# Designing a minibinder against a CdiI domain protein

The target is a CdiI immunity protein domain-containing protein from Micromonosporaceae, and the sequence shown may be just one domain of it. The site is mostly helical, with an acidic patch, a basic patch and exposed hydrophobic side chains.

Target sequence: MREQNAEPAIDVVRAFLGFKVADAEDLDEIRADLRQTAQVSTRKLRRELAAFEAVLADPPPGELARMVAGEGNWVLDDPSDAAAVAFLGQLAQILRETLDETN

Starting binder, 87 residues: SREAKKEGKAFLAKILRESSDETRERLEDEAEDIQEHFEGESQVPSALKKLAKIDPKMIEVFAILRRGMGGAEAIEMLLDLIIDFLG

The two are predicted to dock like this:
Amino acid sequence: MREQNAEPAIDVVRAFLGFKVADAEDLDEIRADLRQTAQVSTRKLRRELAAFEAVLADPPPGELARMVAGEGNWVLDDPSDAAAVAFLGQLAQILRETLDETN
Amino acid sequence: SREAKKEGKAFLAKILRESSDETRERLEDEAEDIQEHFEGESQVPSALKKLAKIDPKMIEVFAILRRGMGGAEAIEMLLDLIIDFLG
Repeated sequence: MREQNAEPAIDVVRAFLGFKVADAEDLDEIRADLRQTAQVSTRKLRRELAAFEAVLADPPPGELARMVAGEGNWVLDDPSDAAAVAFLGQLAQILRETLDETN
Repeated sequence: SREAKKEGKAFLAKILRESSDETRERLEDEAEDIQEHFEGESQVPSALKKLAKIDPKMIEVFAILRRGMGGAEAIEMLLDLIIDFLG
């Protein structure tokens, strides 16, 4: 299916967690990092937001808590899938706000 | 390593904001090509040389990253950063 040669949304989210979340101290650092990226280009940020929205619209059961703790290296107060969904929602909102500010 | 990534990213962002669309496209294309074939430390000099041929300031970004990581790791990080900014 090369006509829809899009990276799976879950893999885009996983990569985001590993590259942008894992070594961040807090959400403010993540936001500053995304703002810096947006000053150069927004194309990848838009694809990342779309991937977050896709995952949040149909969350894979039993996967997200492991991804946040693993690839994201992020300790949630509650290590449940529901808390992981909420965390991904926070990241998506930061992406959305960053993109809105740039345009 | 975290500090080096942050400093390297900030410097690279400044370079890329000042770069032409043509230079950005060439950097992205070269970064993707290198990443596809990069195997480790023995290729660090050639990878860096290829990027520096497009923009010599890539040497400075590499030097910043090298402060907190190995040579191969610094090249991999530089490639990831270029692609993250421009992909």

All structures and binding outcomes here come from computational prediction rather than measurement.

Binder helix 1 runs past the target's acidic D23, E25 and D33 toward target V40. Helix 5 lies against target F19 and ends by the target's basic R43, K44 and R47. Each mutant is compared with the parent, the best design so far. Swaps are always in the binder, as are residues not marked as the target's.

## The chain ends and the helical face

How would you describe the impact of G87W on binding? Negative, the prediction suggests. In the parent, the backbone of the terminal G87 hydrogen-bonds to target R43 and R47. A bulky tryptophan may fit poorly here, but the mutant cannot be placed reliably on the target, so its contacts are unknown. The parent stays.

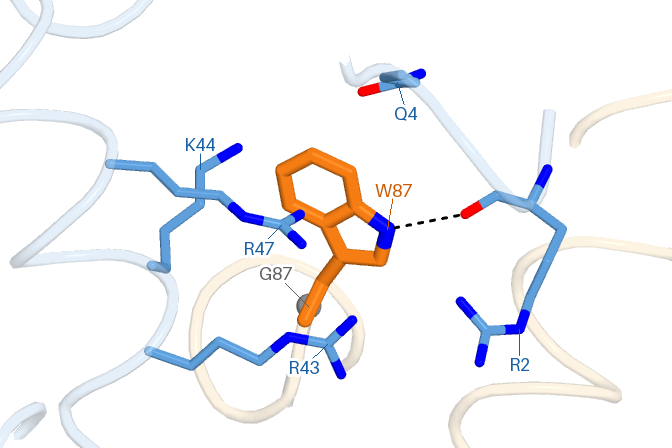
G87W near target R43, K44 and R47, with the old side chain in gray, the new one in orange and target residues in blue. Throughout, dashed lines are the polar contacts of just the one model drawn; the discussion ignores those that don't recur across predictions.

How does binding shift, if at all, with K5R and E28L? It is predicted to shift upward. Like the lysine, R5 rests against target F19 and hydrogen-bonds to its backbone, though it lacks the salt bridge to target D23. On helix 2, L28 gives up the glutamate's salt bridge to target R43 and finds no lasting partner on the target. These losses do not explain the gain, and neither swap can be credited alone. Both carry forward.

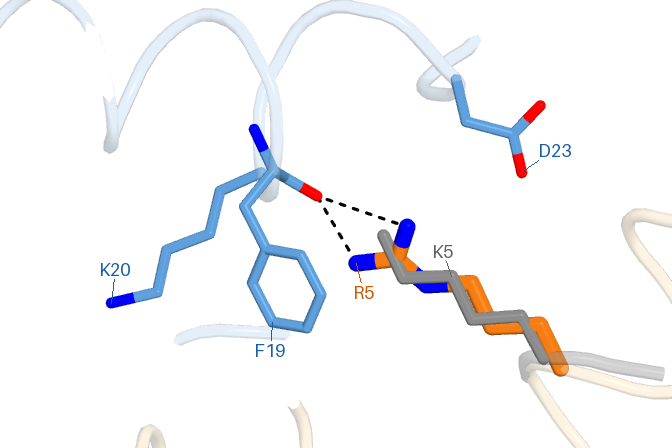
K5R beside target F19, K20 and D23.

What happens to predicted affinity with R17Y and F85L? It holds steady. On helix 1, R17 lies against target Q39 and V40, which the tyrosine only grazes. On helix 5, leucine keeps the phenylalanine's contacts with target T37 and V40, suggesting that the ring is dispensable. Nearby, D84 gains a hydrogen bond to target T37 but approaches the like-charged target D33. Neither swap is kept.

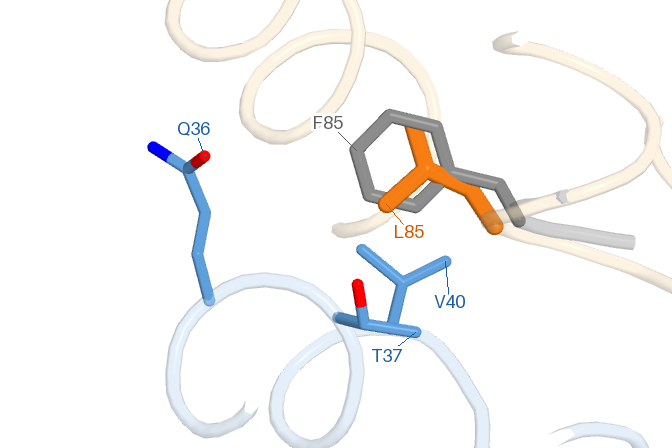
F85L beside target Q36, T37 and V40.

What's the verdict on R2E with R17L? Unfavorable: weaker predicted binding. At the start of helix 1, R2 forms salt bridges with target D23, E25 and E29. Glutamate loses these and puts negative charge near target D23 and E29. L17 still touches target V40 but leaves target Q39, while R5 gains a salt bridge to target D33. Repulsion is a plausible cause, although the swaps are not tested separately. The parent stays.

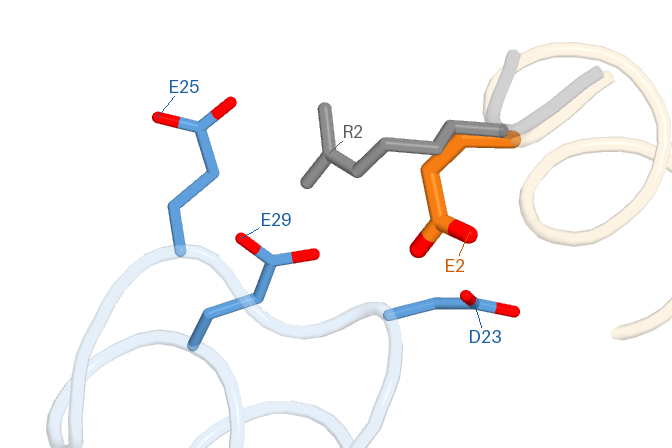
R2E facing target D23, E25 and E29.

## Target Q36 and the end of helix 5

Is binding better after A10S, or not? Not better; the prediction is essentially unchanged. This helix 1 alanine just brushes target Q36, and serine's hydroxyl adds a hydrogen bond to it. Such a bond may do little more than replace one with water. The swap is dropped.

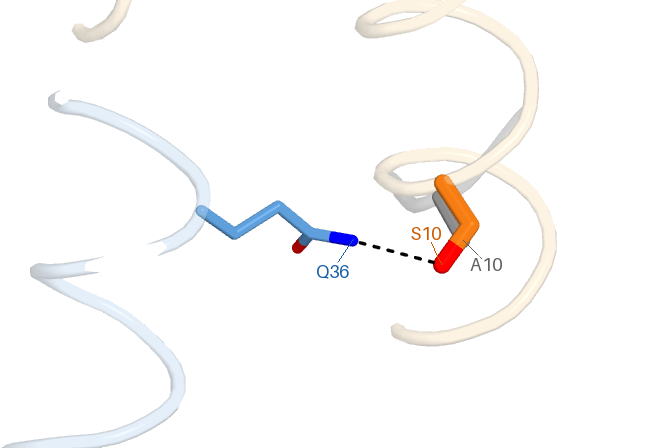
A10S next to target Q36.

With I83Q and D84Y, is binding tightened or loosened? Greatly loosened, by the look of the prediction. In the parent, I83 skims target K44. D84 sits against target F19 and forms salt bridges with target K20 and K44, despite lying near target E48. Tyrosine is larger and cannot make those bridges, which may explain the loss. However, the mutant has no dependable bound structure, and I83Q may contribute. Both are discarded.

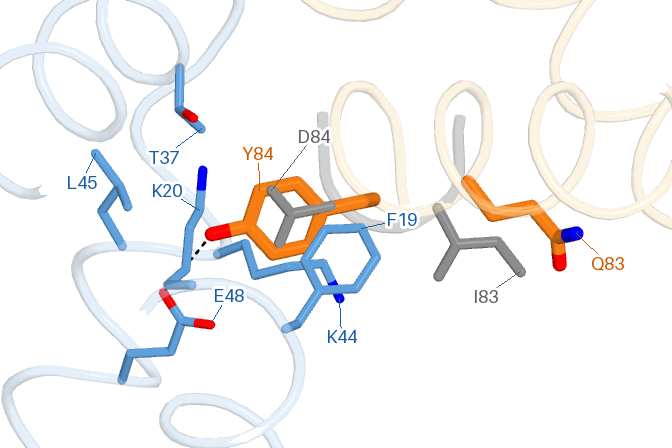
I83Q and D84Y among target F19, K20, K44 and E48.

What impact does G87D have on binding? Negligible, as computed. Aspartate keeps the backbone hydrogen bond to target R47 and adds a salt bridge to it. Negative charge suits this basic patch, but an ion pair at a flexible chain end may be worth little. Glycine stays.

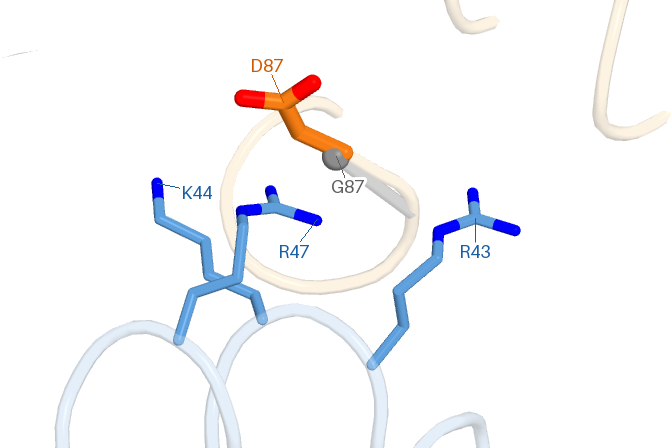
G87D near target R43, K44 and R47.

Which way does binding shift, if at all, with F85I? Upward, in the prediction. Phenylalanine contacts target T37 and V40, whereas isoleucine contacts only the valine, and D84 now lies close to the like-charged target D33. The contacts give no clear reason for the gain. Since the earlier mutant carrying leucine is neutral, isoleucine's particular shape may matter more than its smaller size. This mutant becomes the parent.

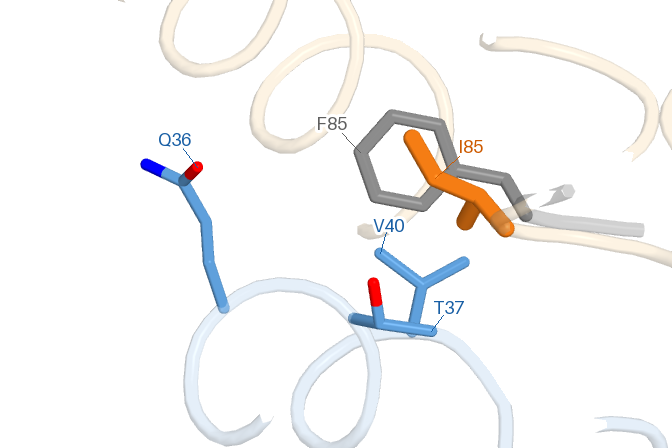
F85I beside target Q36, T37 and V40.

## Along helix 1

How does predicted affinity respond to K9Y? It falls sharply. K9 lies along target D33 and Q36, hydrogen-bonds to target T37 and the backbone of target D33, and forms a salt bridge with that aspartate. Tyrosine keeps all of this except the salt bridge, so the positive charge appears important. Elsewhere, R5 loses its packing with target F19 and R17 with target V40. A new bridge from K6 to target D33 evidently does not compensate. Lysine stays.

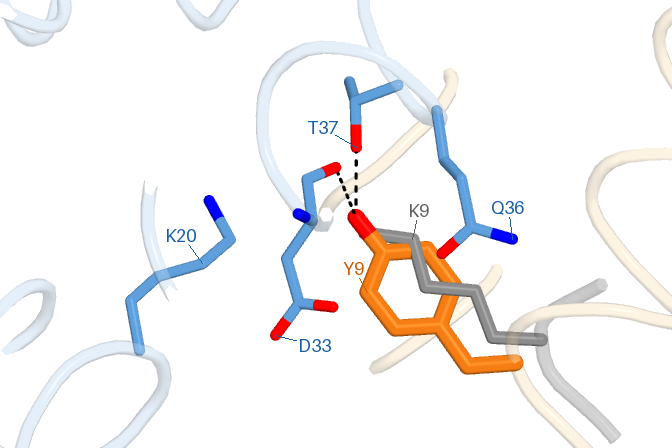
K9Y among target K20, D33, Q36 and T37.

What's the verdict on L16Y with E25R? Strongly unfavorable: much weaker predicted binding. Tyrosine still meets target V40, as leucine does, but reversing the charge of binder E25 on helix 2 removes its salt bridge to target R43. R17 also leaves target V40 and G87 loses its hydrogen bond to target R43, although the I83 backbone gains one to target K44. Added bulk, reversed charge or both could be responsible. Neither swap is kept.

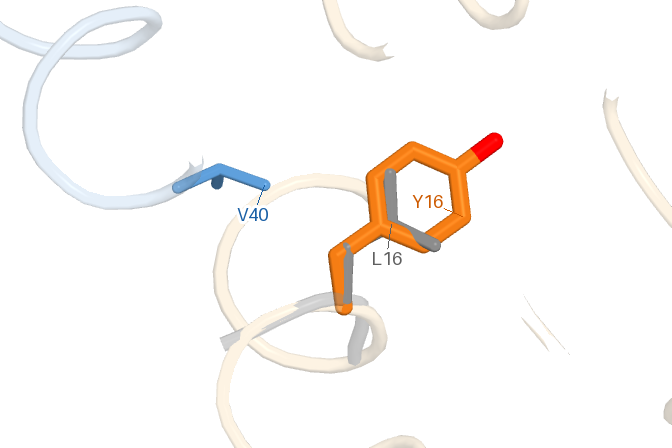
L16Y next to target V40.

Is binding better after K9L and I85L, or not? Not. It is predicted to be far worse. L9 still touches target D33, but loses the lysine's salt bridge and hydrogen bonds. L85 contacts target T37 as well as target V40. Together with K9Y, this points to a need for charge at position 9, though giving up I85 may also cost something. The parent stays.

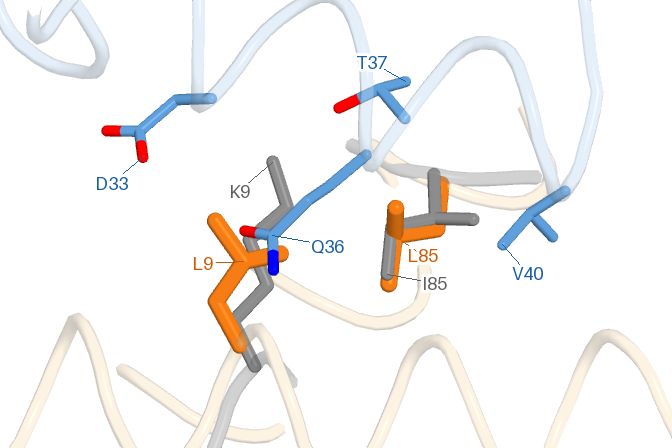
K9L and I85L with target D33, Q36, T37 and V40.

Does R2K tighten or loosen binding? Seemingly neither, as modelled. Lysine keeps the salt bridges to target E25 and E29 and the hydrogen bond to the backbone of target D23, while losing arginine's close packing. Given the mutant carrying R2E, charge seems to matter more than shape here. Arginine is retained.

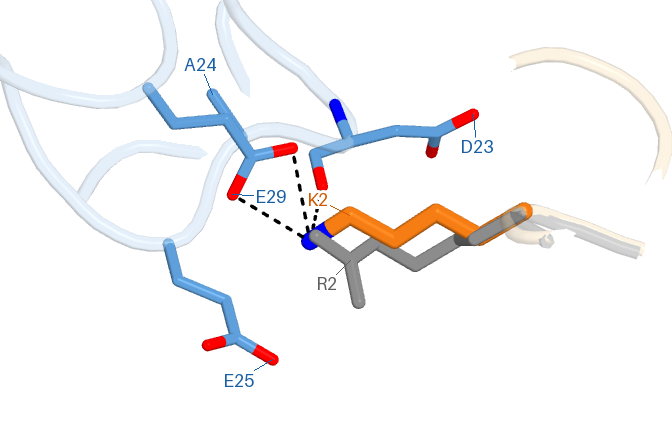
R2K facing target D23, E25 and E29.

## Around target K44 and F19

How would you describe the impact of R17H with G87E? Negligible, according to the prediction. Histidine trades arginine's contacts with target Q39 and V40 for a hydrogen bond to that glutamine's backbone. E87 keeps the backbone bonds to target R43 and R47 and adds a salt bridge to target K44. As with G87D, an acidic final residue seems to be tolerated without clear benefit. Neither swap carries forward.

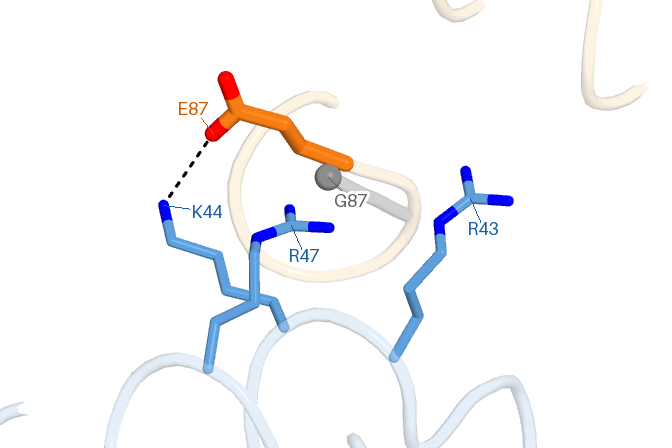
G87E near target R43, K44 and R47.

Can you tell how binding shifts, if at all, with K49E and I83N? Computed binding shifts upward. Where isoleucine only grazes target K44, asparagine hydrogen-bonds to it through both side chain and backbone. R5 also gains a salt bridge to target D23. Position 49, on helix 3, has no persistent contact with the target before or after. The polar contacts of N83 are the more direct explanation, but an indirect effect of K49E cannot be excluded. Both enter the parent.

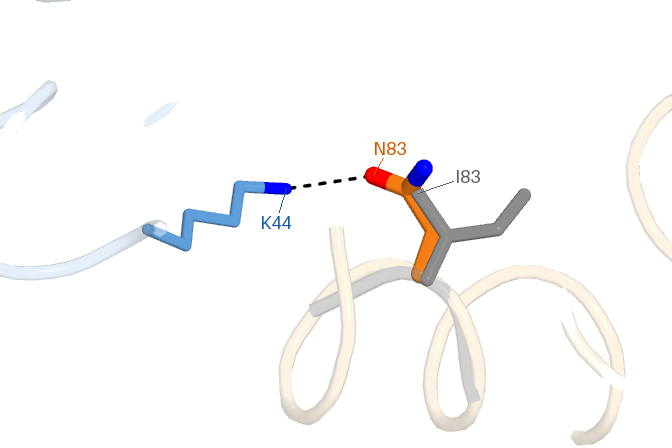
I83N next to target K44.

What happens to predicted affinity with L16R and L81R? It falls steeply. In the parent, L16 covers target V40 and L81 sits against target F19. Long, charged side chains probably suit these hydrophobic contacts poorly. No trustworthy bound arrangement emerges for the mutant, and the effects of the swaps cannot be separated. Both leucines stay.

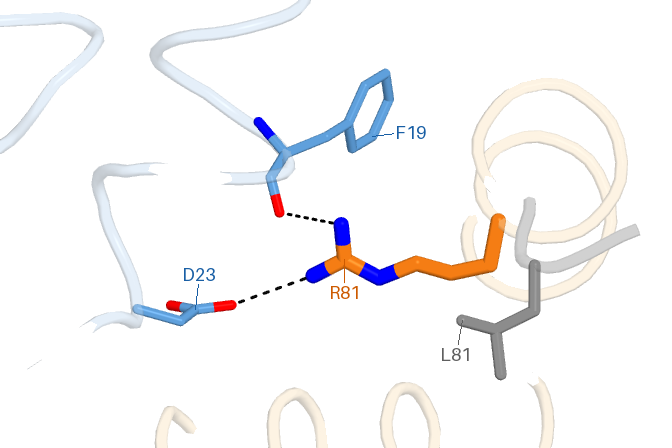
L81R near target F19 and D23.

What's the verdict on R5K with D80R? Indifferent: no real change in predicted binding. Lysine reproduces arginine's contacts with target F19 and D23. On helix 5, R80 leans on target F19 as the aspartate does, suggesting that this contact depends little on charge. R17 gains a hydrogen bond to target Q39. The parent stays.

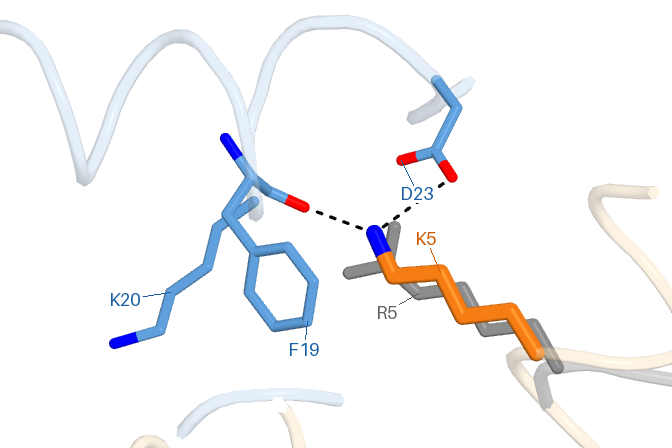
R5K beside target F19, K20 and D23.

## The whole interface

The best design carries K5R, E28L, K49E, I83N and F85I. It is predicted to bind far better than the start, and its interface is modelled with confidence.

Final binder: SREARKEGKAFLAKILRESSDETRERLLDEAEDIQEHFEGESQVPSALEKLAKIDPKMIEVFAILRRGMGGAEAIEMLLDLINDILG

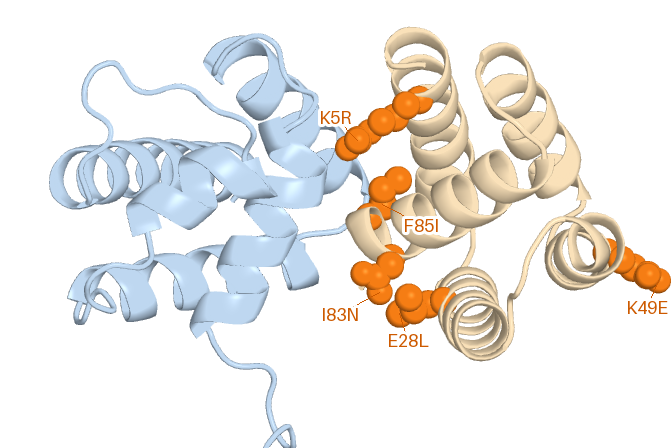
The final complex, with the target in pale blue, the binder in pale orange and side chains that differ from the start as orange spheres.

Opposite the target's acidic patch, the predictions favor positive charge: lysine at position 9 for target D33, and apparently either arginine or lysine at positions 2 and 5. At the hydrophobic contacts they favor aliphatic side chains, with I85 and L16 against target V40 and L81 against target F19. Of these three, only I85 is supported by a single swap.

Toward the target's basic residues, they favor acidic or small polar groups: D84 for target K20, binder E25 for target R43 and N83 for target K44, each inferred from paired swaps. Position 87 works through its backbone and accepts glycine or an acid, while positions 10, 17 and 80 appear to allow some variation.

The predictions argue against removing the charge at position 9 or placing tryptophan at 87. With less certainty about individual swaps, they also disfavor charge reversals at 2 and 25, tyrosine at 16 or 84, and arginine in place of the leucines at 16 and 81.